How does a helical binder grip a surface where greasy side chains lie among polar groups and stretches of bare backbone? That was the problem posed by the ATP synthase epsilon chain from Mycoplasmopsis, whose site offered aromatic and aliphatic residues on strands, bordered by loops. Every structure and every change in binding described here came from computation, and none from measurement.

The target sequence was: MINRKTTYLKITTLQEIFFEGPVKSVTLRTKAGGAICLQPNRTPFFSTIDICELTINTPRDKDYKICSIGGGLVYADASNINIITDDIIFGKNINIERAKIDRDFALAQLEKFRDTKEEVQYEIKLRKALNRIDVYNRNNN

The starting design, an 81-residue minibinder, was: ESRRERREELRRKYRRVLRKLNKIVDELEELADEKDNKEDKREYRRLMRKAHKVFQKLLKILARLWKLLNDDDDDDDFDRQ

Structure prediction before any mutation:
Amino acid sequence: MINRKTTYLKITTLQEIFFEGPVKSVTLRTKAGGAICLQPNRTPFFSTIDICELTINTPRDKDYKICSIGGGLVYADASNINIITDDIIFGKNINIERAKIDRDFALAQLEKFRDTKEEVQYEIKLRKALNRIDVYNRNNN
Amino acid sequence: ESRRERREELRRKYRRVLRKLNKIVDELEELADEKDNKEDKREYRRLMRKAHKVFQKLLKILARLWKLLNDDDDDDDFDRQ
């Protein structure tokens, strides 16, 4: 019988296939269920992805990768993990100075737009920038 | 010109379909906490099938978008409806 040791990960954006290939696991955070590790042989699963660190494989693996993901959708089953997102970057590619600028801008806008409907969009922008900074530090330090 | 208009049309469709999928997935997650009986389990399965169908449509839209981008580079016959 089939008991797979890897699953096939495909992460796509509007512009490109960001990553595609066999992986042992993907760890990410869902909005509804918190942190989750997706592995082969899983029952069908759909969820929304929170702003979080996404890791491919484990730190022991040579092909370990860490990403900042700013939201998206994930589908997983026994042999596939498909992620669609408009905001993902490998930790090694994060522009830390831009992330800090984005953080500071979002903080300023939150102060200006406190208790308004616009507050939510700047809270999200802040969370994304903070996530990129955290992932950068974890990957490069 | 016409290729640019096609790309913008596909991007608008992508965003519309993505919003639909997000709503269905939100419903799935809410229902997952409450599927205690036969009726809830049936509804969960129905929504899963619907979500998967919409997800496949979204992947097809992405494939069409990427084809337009690649055809720009290769100058292949992209000029279809």
């Amino acid at each position: 019988m089939i008991n797979r040791k890897t699953t096939y990960l495909k992460i796509t954006t509007l512009q490109e296939i960001f990553f595609e290939g066999p992986v042992k696991s993907v760890t990410l955070r869902t909005k509804a269920g918190g942190a989750i590790c997706l592995q082969p042989n899983r029952t069908p699963f759909f969820s929304t992805i929170d702003i979080c660190e996404l890791t491919i494989n484990t730190p022991r693996d040579k092909d370990y990768k860490i990403c900042s993901i700013g939201g998206g959708l994930v589908y997983a089953d026994a042999s596939n993990i498909n992620i669609i997102t408009d905001d993902i970057i490998f930790g090694k590619n994060i522009n830390i100075e831009r992330a800090k600028i984005d953080r500071d801008f979002a903080l300023a806008q939150l102060e200006k737009f406190r208790d308004t409907k616009e507050e939510v969009q700047y809270e999200i922008k802040l969370r994304k920038a903070l996530n990129r900074i955290d992932v950068y530090n974890r990957n490069n330090n | 010109e016409s290729r640019r208009e096609r790309r913008e049309e596909l991007r608008r469709k992508y965003r519309r379909v993505l919003r639909k999928l997000n709503k269905i997935v939100d419903e799935l997650e809410e229902l997952a906490d409450e599927k205690d009986n036969k009726e809830d389990k049936r509804e969960y399965r129905r929504l899963m099938r619907k979500a998967h169908k919409v997800f496949q449509k979204l992947l097809k839209i992405l494939a069409r978008l990427w084809k337009l981008l690649n055809d720009d580079d290769d100058d292949d016959d992209f000029d279809r409806q």

Two binder helices lay against the target's F46, L73, Y75 and I84, and the second reached its loop at T13 to I17. Each variant was made from the baseline, the best design up to that point.

## L62F

The binder's L62, on helix 2, rested against the target's L14. With phenylalanine there, the design was predicted to bind much more weakly. No reliable placement on the target emerged, so any explanation was a guess, but the rigid ring may have been too bulky.

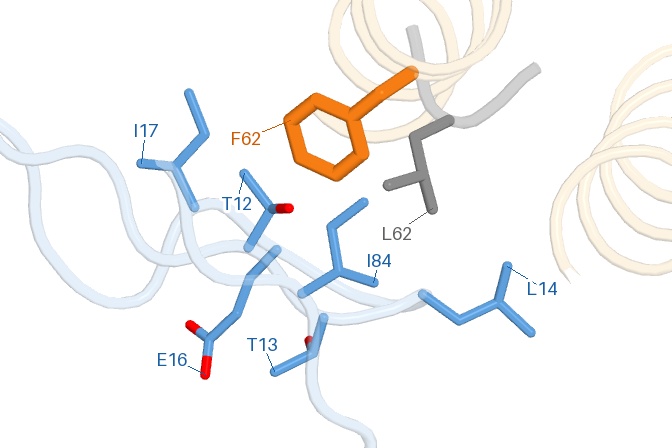
L62F near target T12, L14 and I84, with the old side chain gray, the new one orange and target residues blue. Each close-up shows one of several predicted models, with close polar atoms joined by dashes; the text follows the consensus of the predictions, so the two can differ.

## L65K

Further along helix 2, L65 only grazed target L14. The predicted effect of a lysine was strongly negative. K65 contacted L14 and hydrogen-bonded to its backbone, while the binder's W66 lost its own bond to that backbone. The lysine may have displaced a useful interaction while bringing charge up against a hydrophobic side chain.

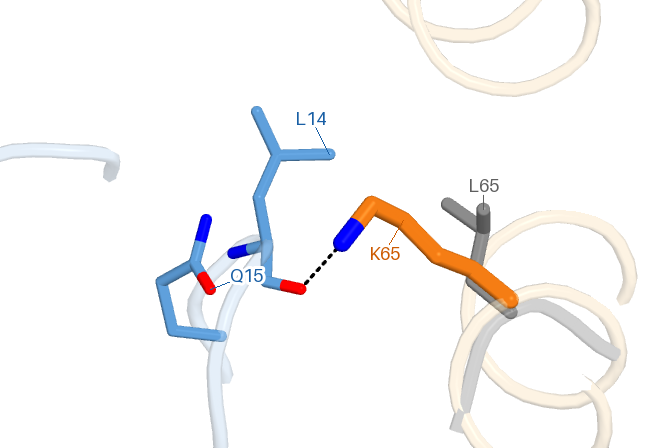
L65K beside target L14 and Q15.

## E29I

On helix 1, E29 touched target A32 and hydrogen-bonded to S47 and the backbone of T48. Isoleucine made the design far less likely to bind, by the model. I29 met target K31 and A32 without those bonds, and binder W66 lost contact with target Q15. A branched, nonpolar group probably suited this polar edge poorly.

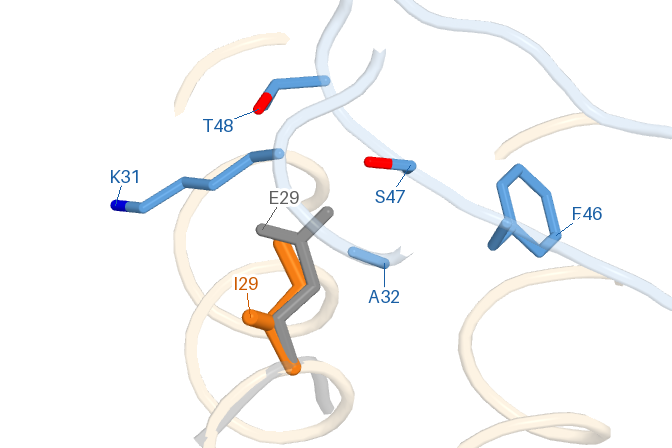
E29I with target K31, A32, S47 and T48.

## L18I

The binder's L18, on helix 1, brushed target L73. Swapping it for its isomer was expected to hurt. I18 made only glancing contact with target L73 and I84, which explained little, though isoleucine's branch near the backbone is less favorable in a helix.

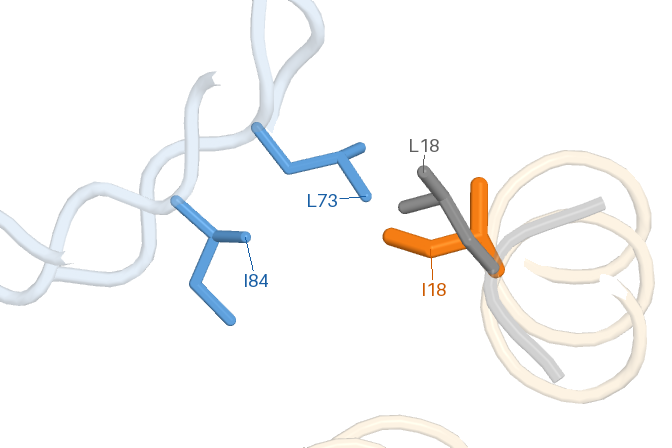
L18I with target L73 and I84.

## F55Y

F55, on helix 2, sat among the target's F46, Y75, N82 and I84. Adding a hydroxyl left predicted binding about the same. Y55 kept F46, N82 and I84 and hydrogen-bonded to N82, but lost Y75, so gain and loss may have cancelled. The starting design remained the baseline.

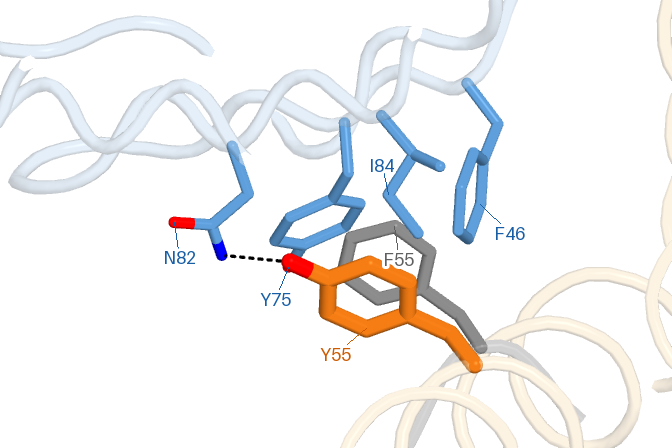
F55Y among target F46, Y75, N82 and I84.

## L21M

L21, on helix 1, leaned on target L73. With methionine, the modelled interface improved, and this variant became the baseline. M21 reached target F46 as well as L73, while binder L18 settled against L73 and binder H52 against F46. Binder V25 lost L73, and E29 lost its bond to the target's T48 backbone. The longer, flexible chain seemed to fill the hydrophobic patch well enough to outweigh those losses.

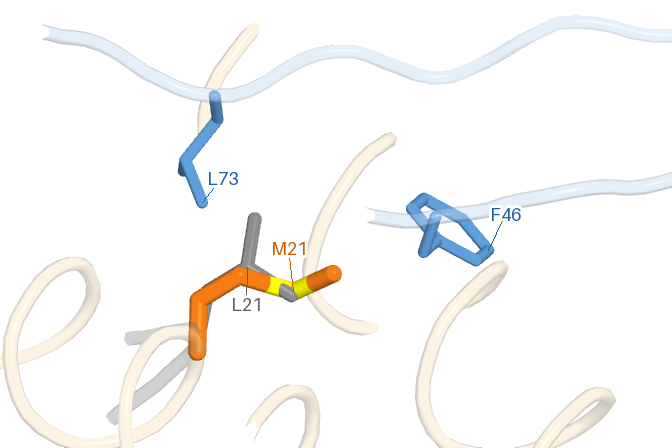
L21M with target F46 and L73.

## H52G

In the new baseline, H52 on helix 2 lay against target F46 and Y75. Removing its side chain was expected to hurt badly. G52 hardly reached Y75, and although binder F55 and L59 found extra partners, L18, V25 and E29 on helix 1 all lost contacts. Glycine probably left a gap beside the aromatic rings and may also have loosened the helix.

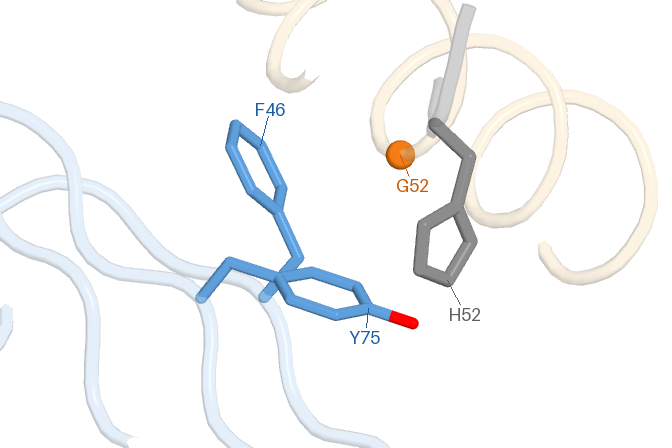
H52G beside target F46 and Y75.

## A51F

The small A51, on helix 2, touched target F46. The phenylalanine variant was predicted to bind far more weakly. The model could not settle on a bound arrangement, perhaps because a space that suited a methyl group could not take a ring.

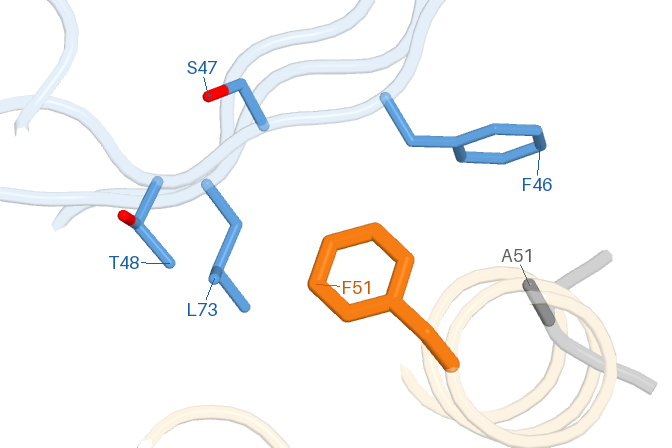
A51F near target F46, S47, T48 and L73.

## F55V

Here valine replaced the binder ring that touched target F46, Y75, N82 and I84. The predicted effect was large and negative, and no trustworthy complex emerged. Since tyrosine had been tolerated, the likely trouble was that valine was too short to span these residues.

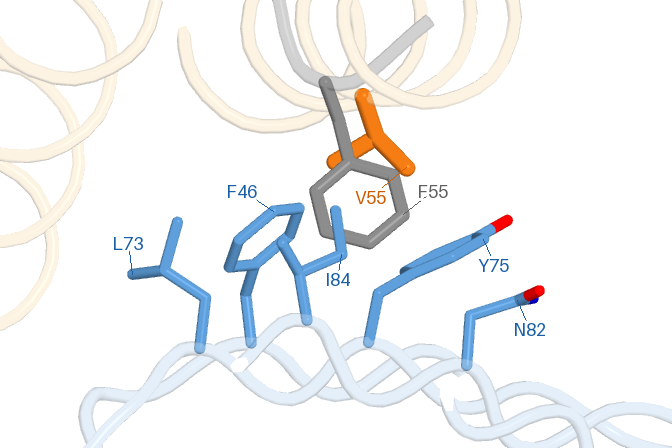
F55V with target F46, Y75, N82 and I84.

## M48L

M48, on helix 2, contacted the target's P44 and F46. With leucine, the modelled interface deteriorated sharply. L48 kept F46 but lost P44, suggesting that methionine's unbranched reach mattered more than hydrophobicity alone.

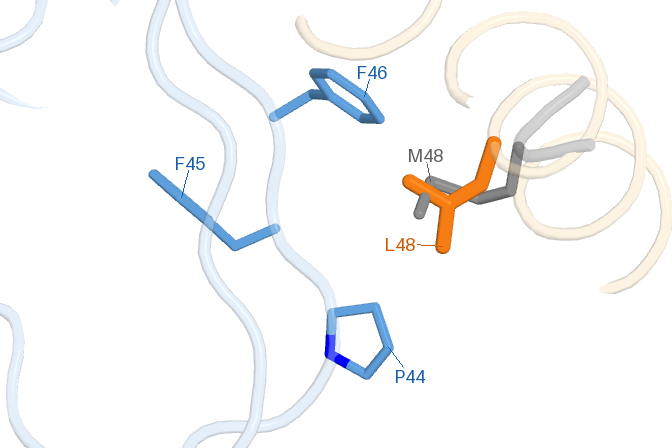
M48L beside target P44, F45 and F46.

## E29N

By now the binder's E29 touched target A32 and hydrogen-bonded to S47. Asparagine was expected neither to help nor to hurt. N29 kept A32 and lost the bond, and binder W66 again lost target Q15. Those losses were therefore unlikely to explain the isoleucine result, which more plausibly reflected its shape or lack of polarity.

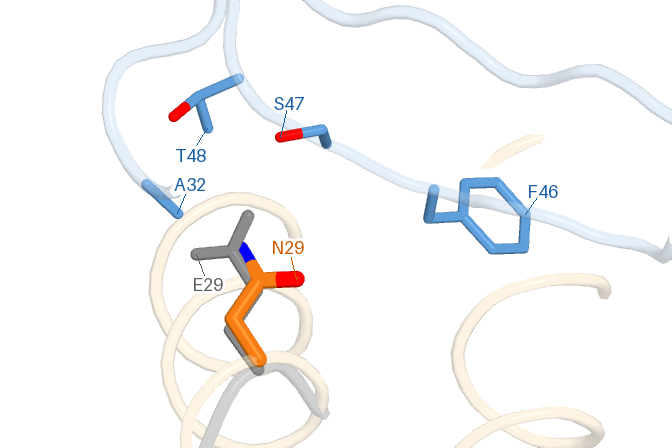
E29N with target A32, S47 and T48.

## L65A

Trimming binder L65, which skimmed target L14, had little predicted effect. A65 still made faint contact with L14, and binder L69 picked up target Q15. The leucine had apparently contributed little, so the earlier penalty probably came from what lysine added.

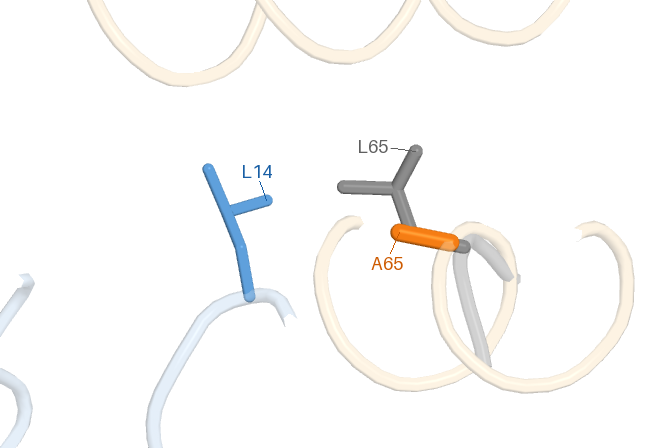
L65A next to target L14.

## M48V

Valine took the place of the binder methionine lying on target P44 and F46. By the model, this design was much less likely to bind. V48 touched target F45 instead, binder F55 added target L73 and I83, and helix 1 lost contacts with L73, S47 and A32. As with leucine, a shorter, branched chain seemed unable to bridge P44 and F46.

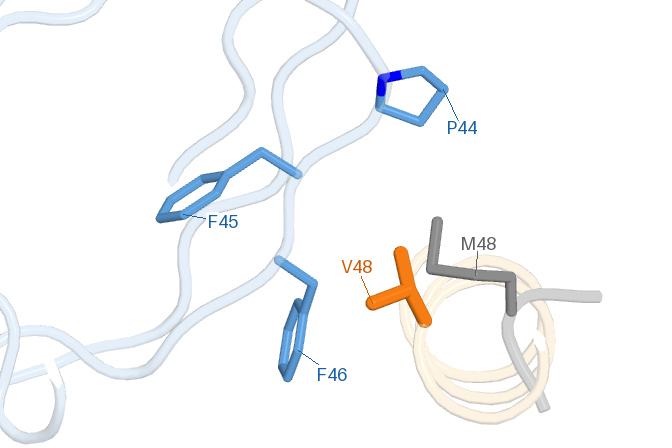
M48V with target P44, F45 and F46.

## W66Q

W66, on helix 2, covered the target's T12, Q15, E16 and I17 and hydrogen-bonded to the backbone of T13 and L14. The glutamine variant was predicted to bind more tightly and became the baseline, carrying M21 with it. Q66 bonded to the backbone of target T13 and E16 and lay against Q15 and E16, while binder L69 gained Q15. A slimmer, flexible side chain may have fitted this loop more comfortably than the indole, despite covering less of it.

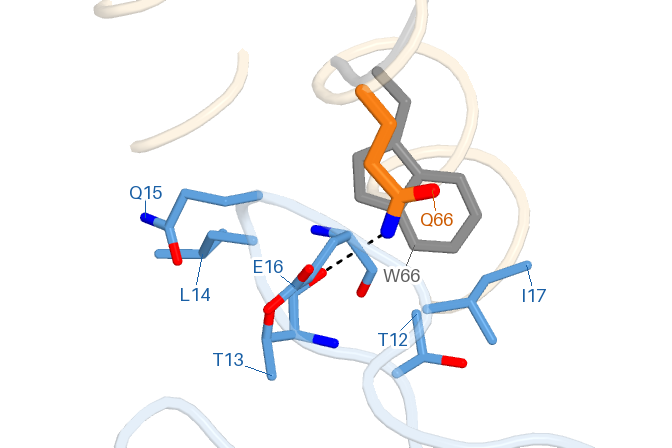
W66Q along the target loop from T12 to I17.

## Q66M

Methionine then replaced that glutamine, which touched target Q15 and E16 and bonded to the loop's backbone. The modelled interface held roughly steady, and Q66 stayed. M66 contacted target Q15, E16 and I17 with no hydrogen bonds. Either the extra nonpolar contact compensated, or a slender shape mattered more than the bonds.

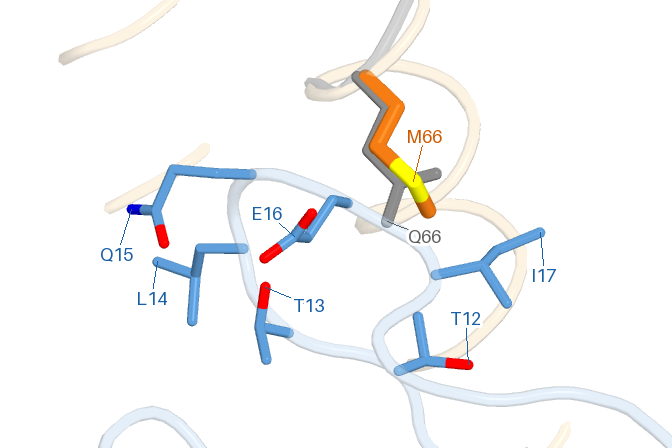
Q66M with target T13, Q15, E16 and I17.

## F55M

Binder F55, still among target F46, Y75, N82 and I84, was changed to methionine. The predicted effect was negative. M55 retained all but Y75, while binder H52 lost target F46 and binder M48 gained target F45. Tyrosine had also lost Y75 without a net penalty, so the missing ring was the likelier cause.

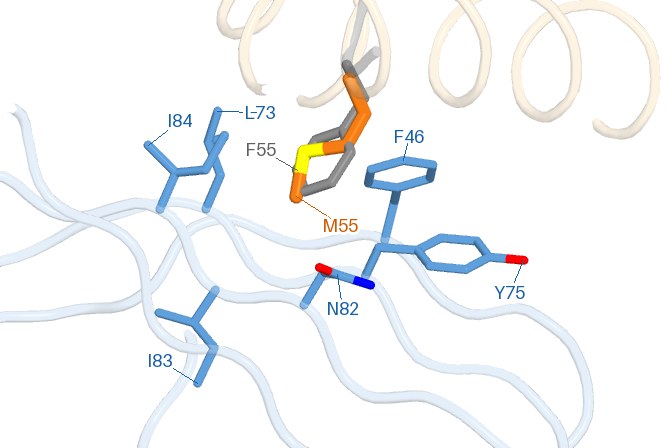
F55M among target F46, Y75, N82 and I84.

## L65V

Valine replaced binder L65 at its light contact with target L14. The design was about as likely to bind as before, by the model, and the edit was not kept. V65 sat more fully against L14, and binder Y14 gained contact and a hydrogen bond with target D86. These additions brought no evident benefit, in keeping with a peripheral position.

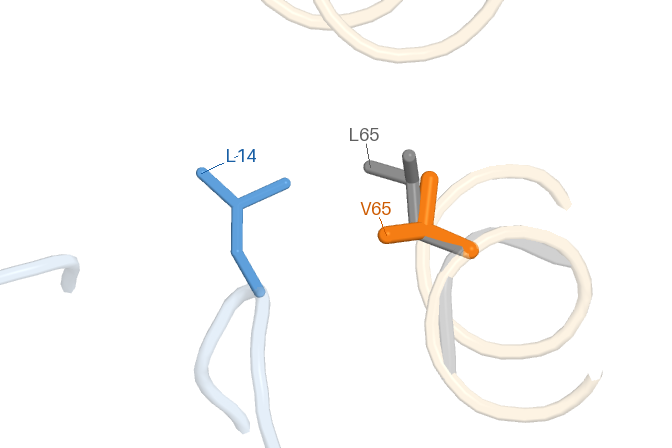
L65V beside target L14.

## The resulting design

The best design overall carried L21M/W66Q. It was predicted to bind far more tightly than the start, and its interface was modelled with confidence.

Its sequence was: ESRRERREELRRKYRRVLRKMNKIVDELEELADEKDNKEDKREYRRLMRKAHKVFQKLLKILARLQKLLNDDDDDDDFDRQ

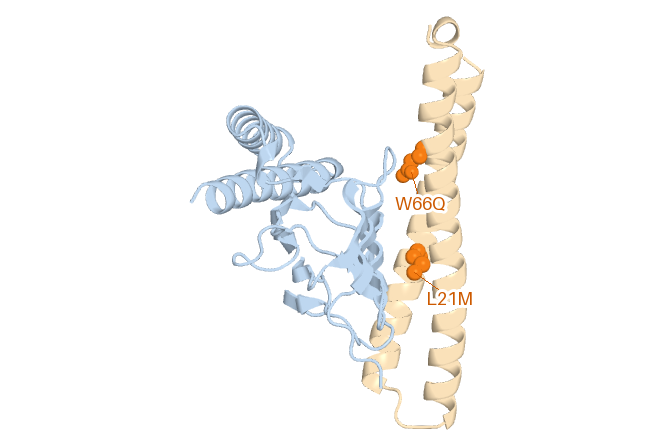
The final complex, with the target pale blue, the binder pale orange and the L21M/W66Q side chains as orange spheres.

## What the target asked for

The predictions favored close-fitting coverage of the target's F46 and the neighboring L73, Y75 and I84. On the binder, that meant an aromatic ring at 55, either phenylalanine or tyrosine, and methionines at 21 and 48 to reach across adjacent target residues. Alanine at 51, histidine at 52 and leucines at 18 and 62 were each preferred to the one alternative tried.

Toward the edges, the predictions favored glutamine or methionine at binder position 66, against the target's loop, and a polar residue at 29. Position 65 accepted leucine, valine or alanine.

The edits to avoid, by the model, were large rings at 51 or 62, glycine at 52, valine or methionine at 55, shorter branched chains at 48, isoleucine at 18 or 29, and lysine at 65. An added hydrogen bond did not by itself raise predicted binding, and side-chain shape and reach appeared to be the better guide.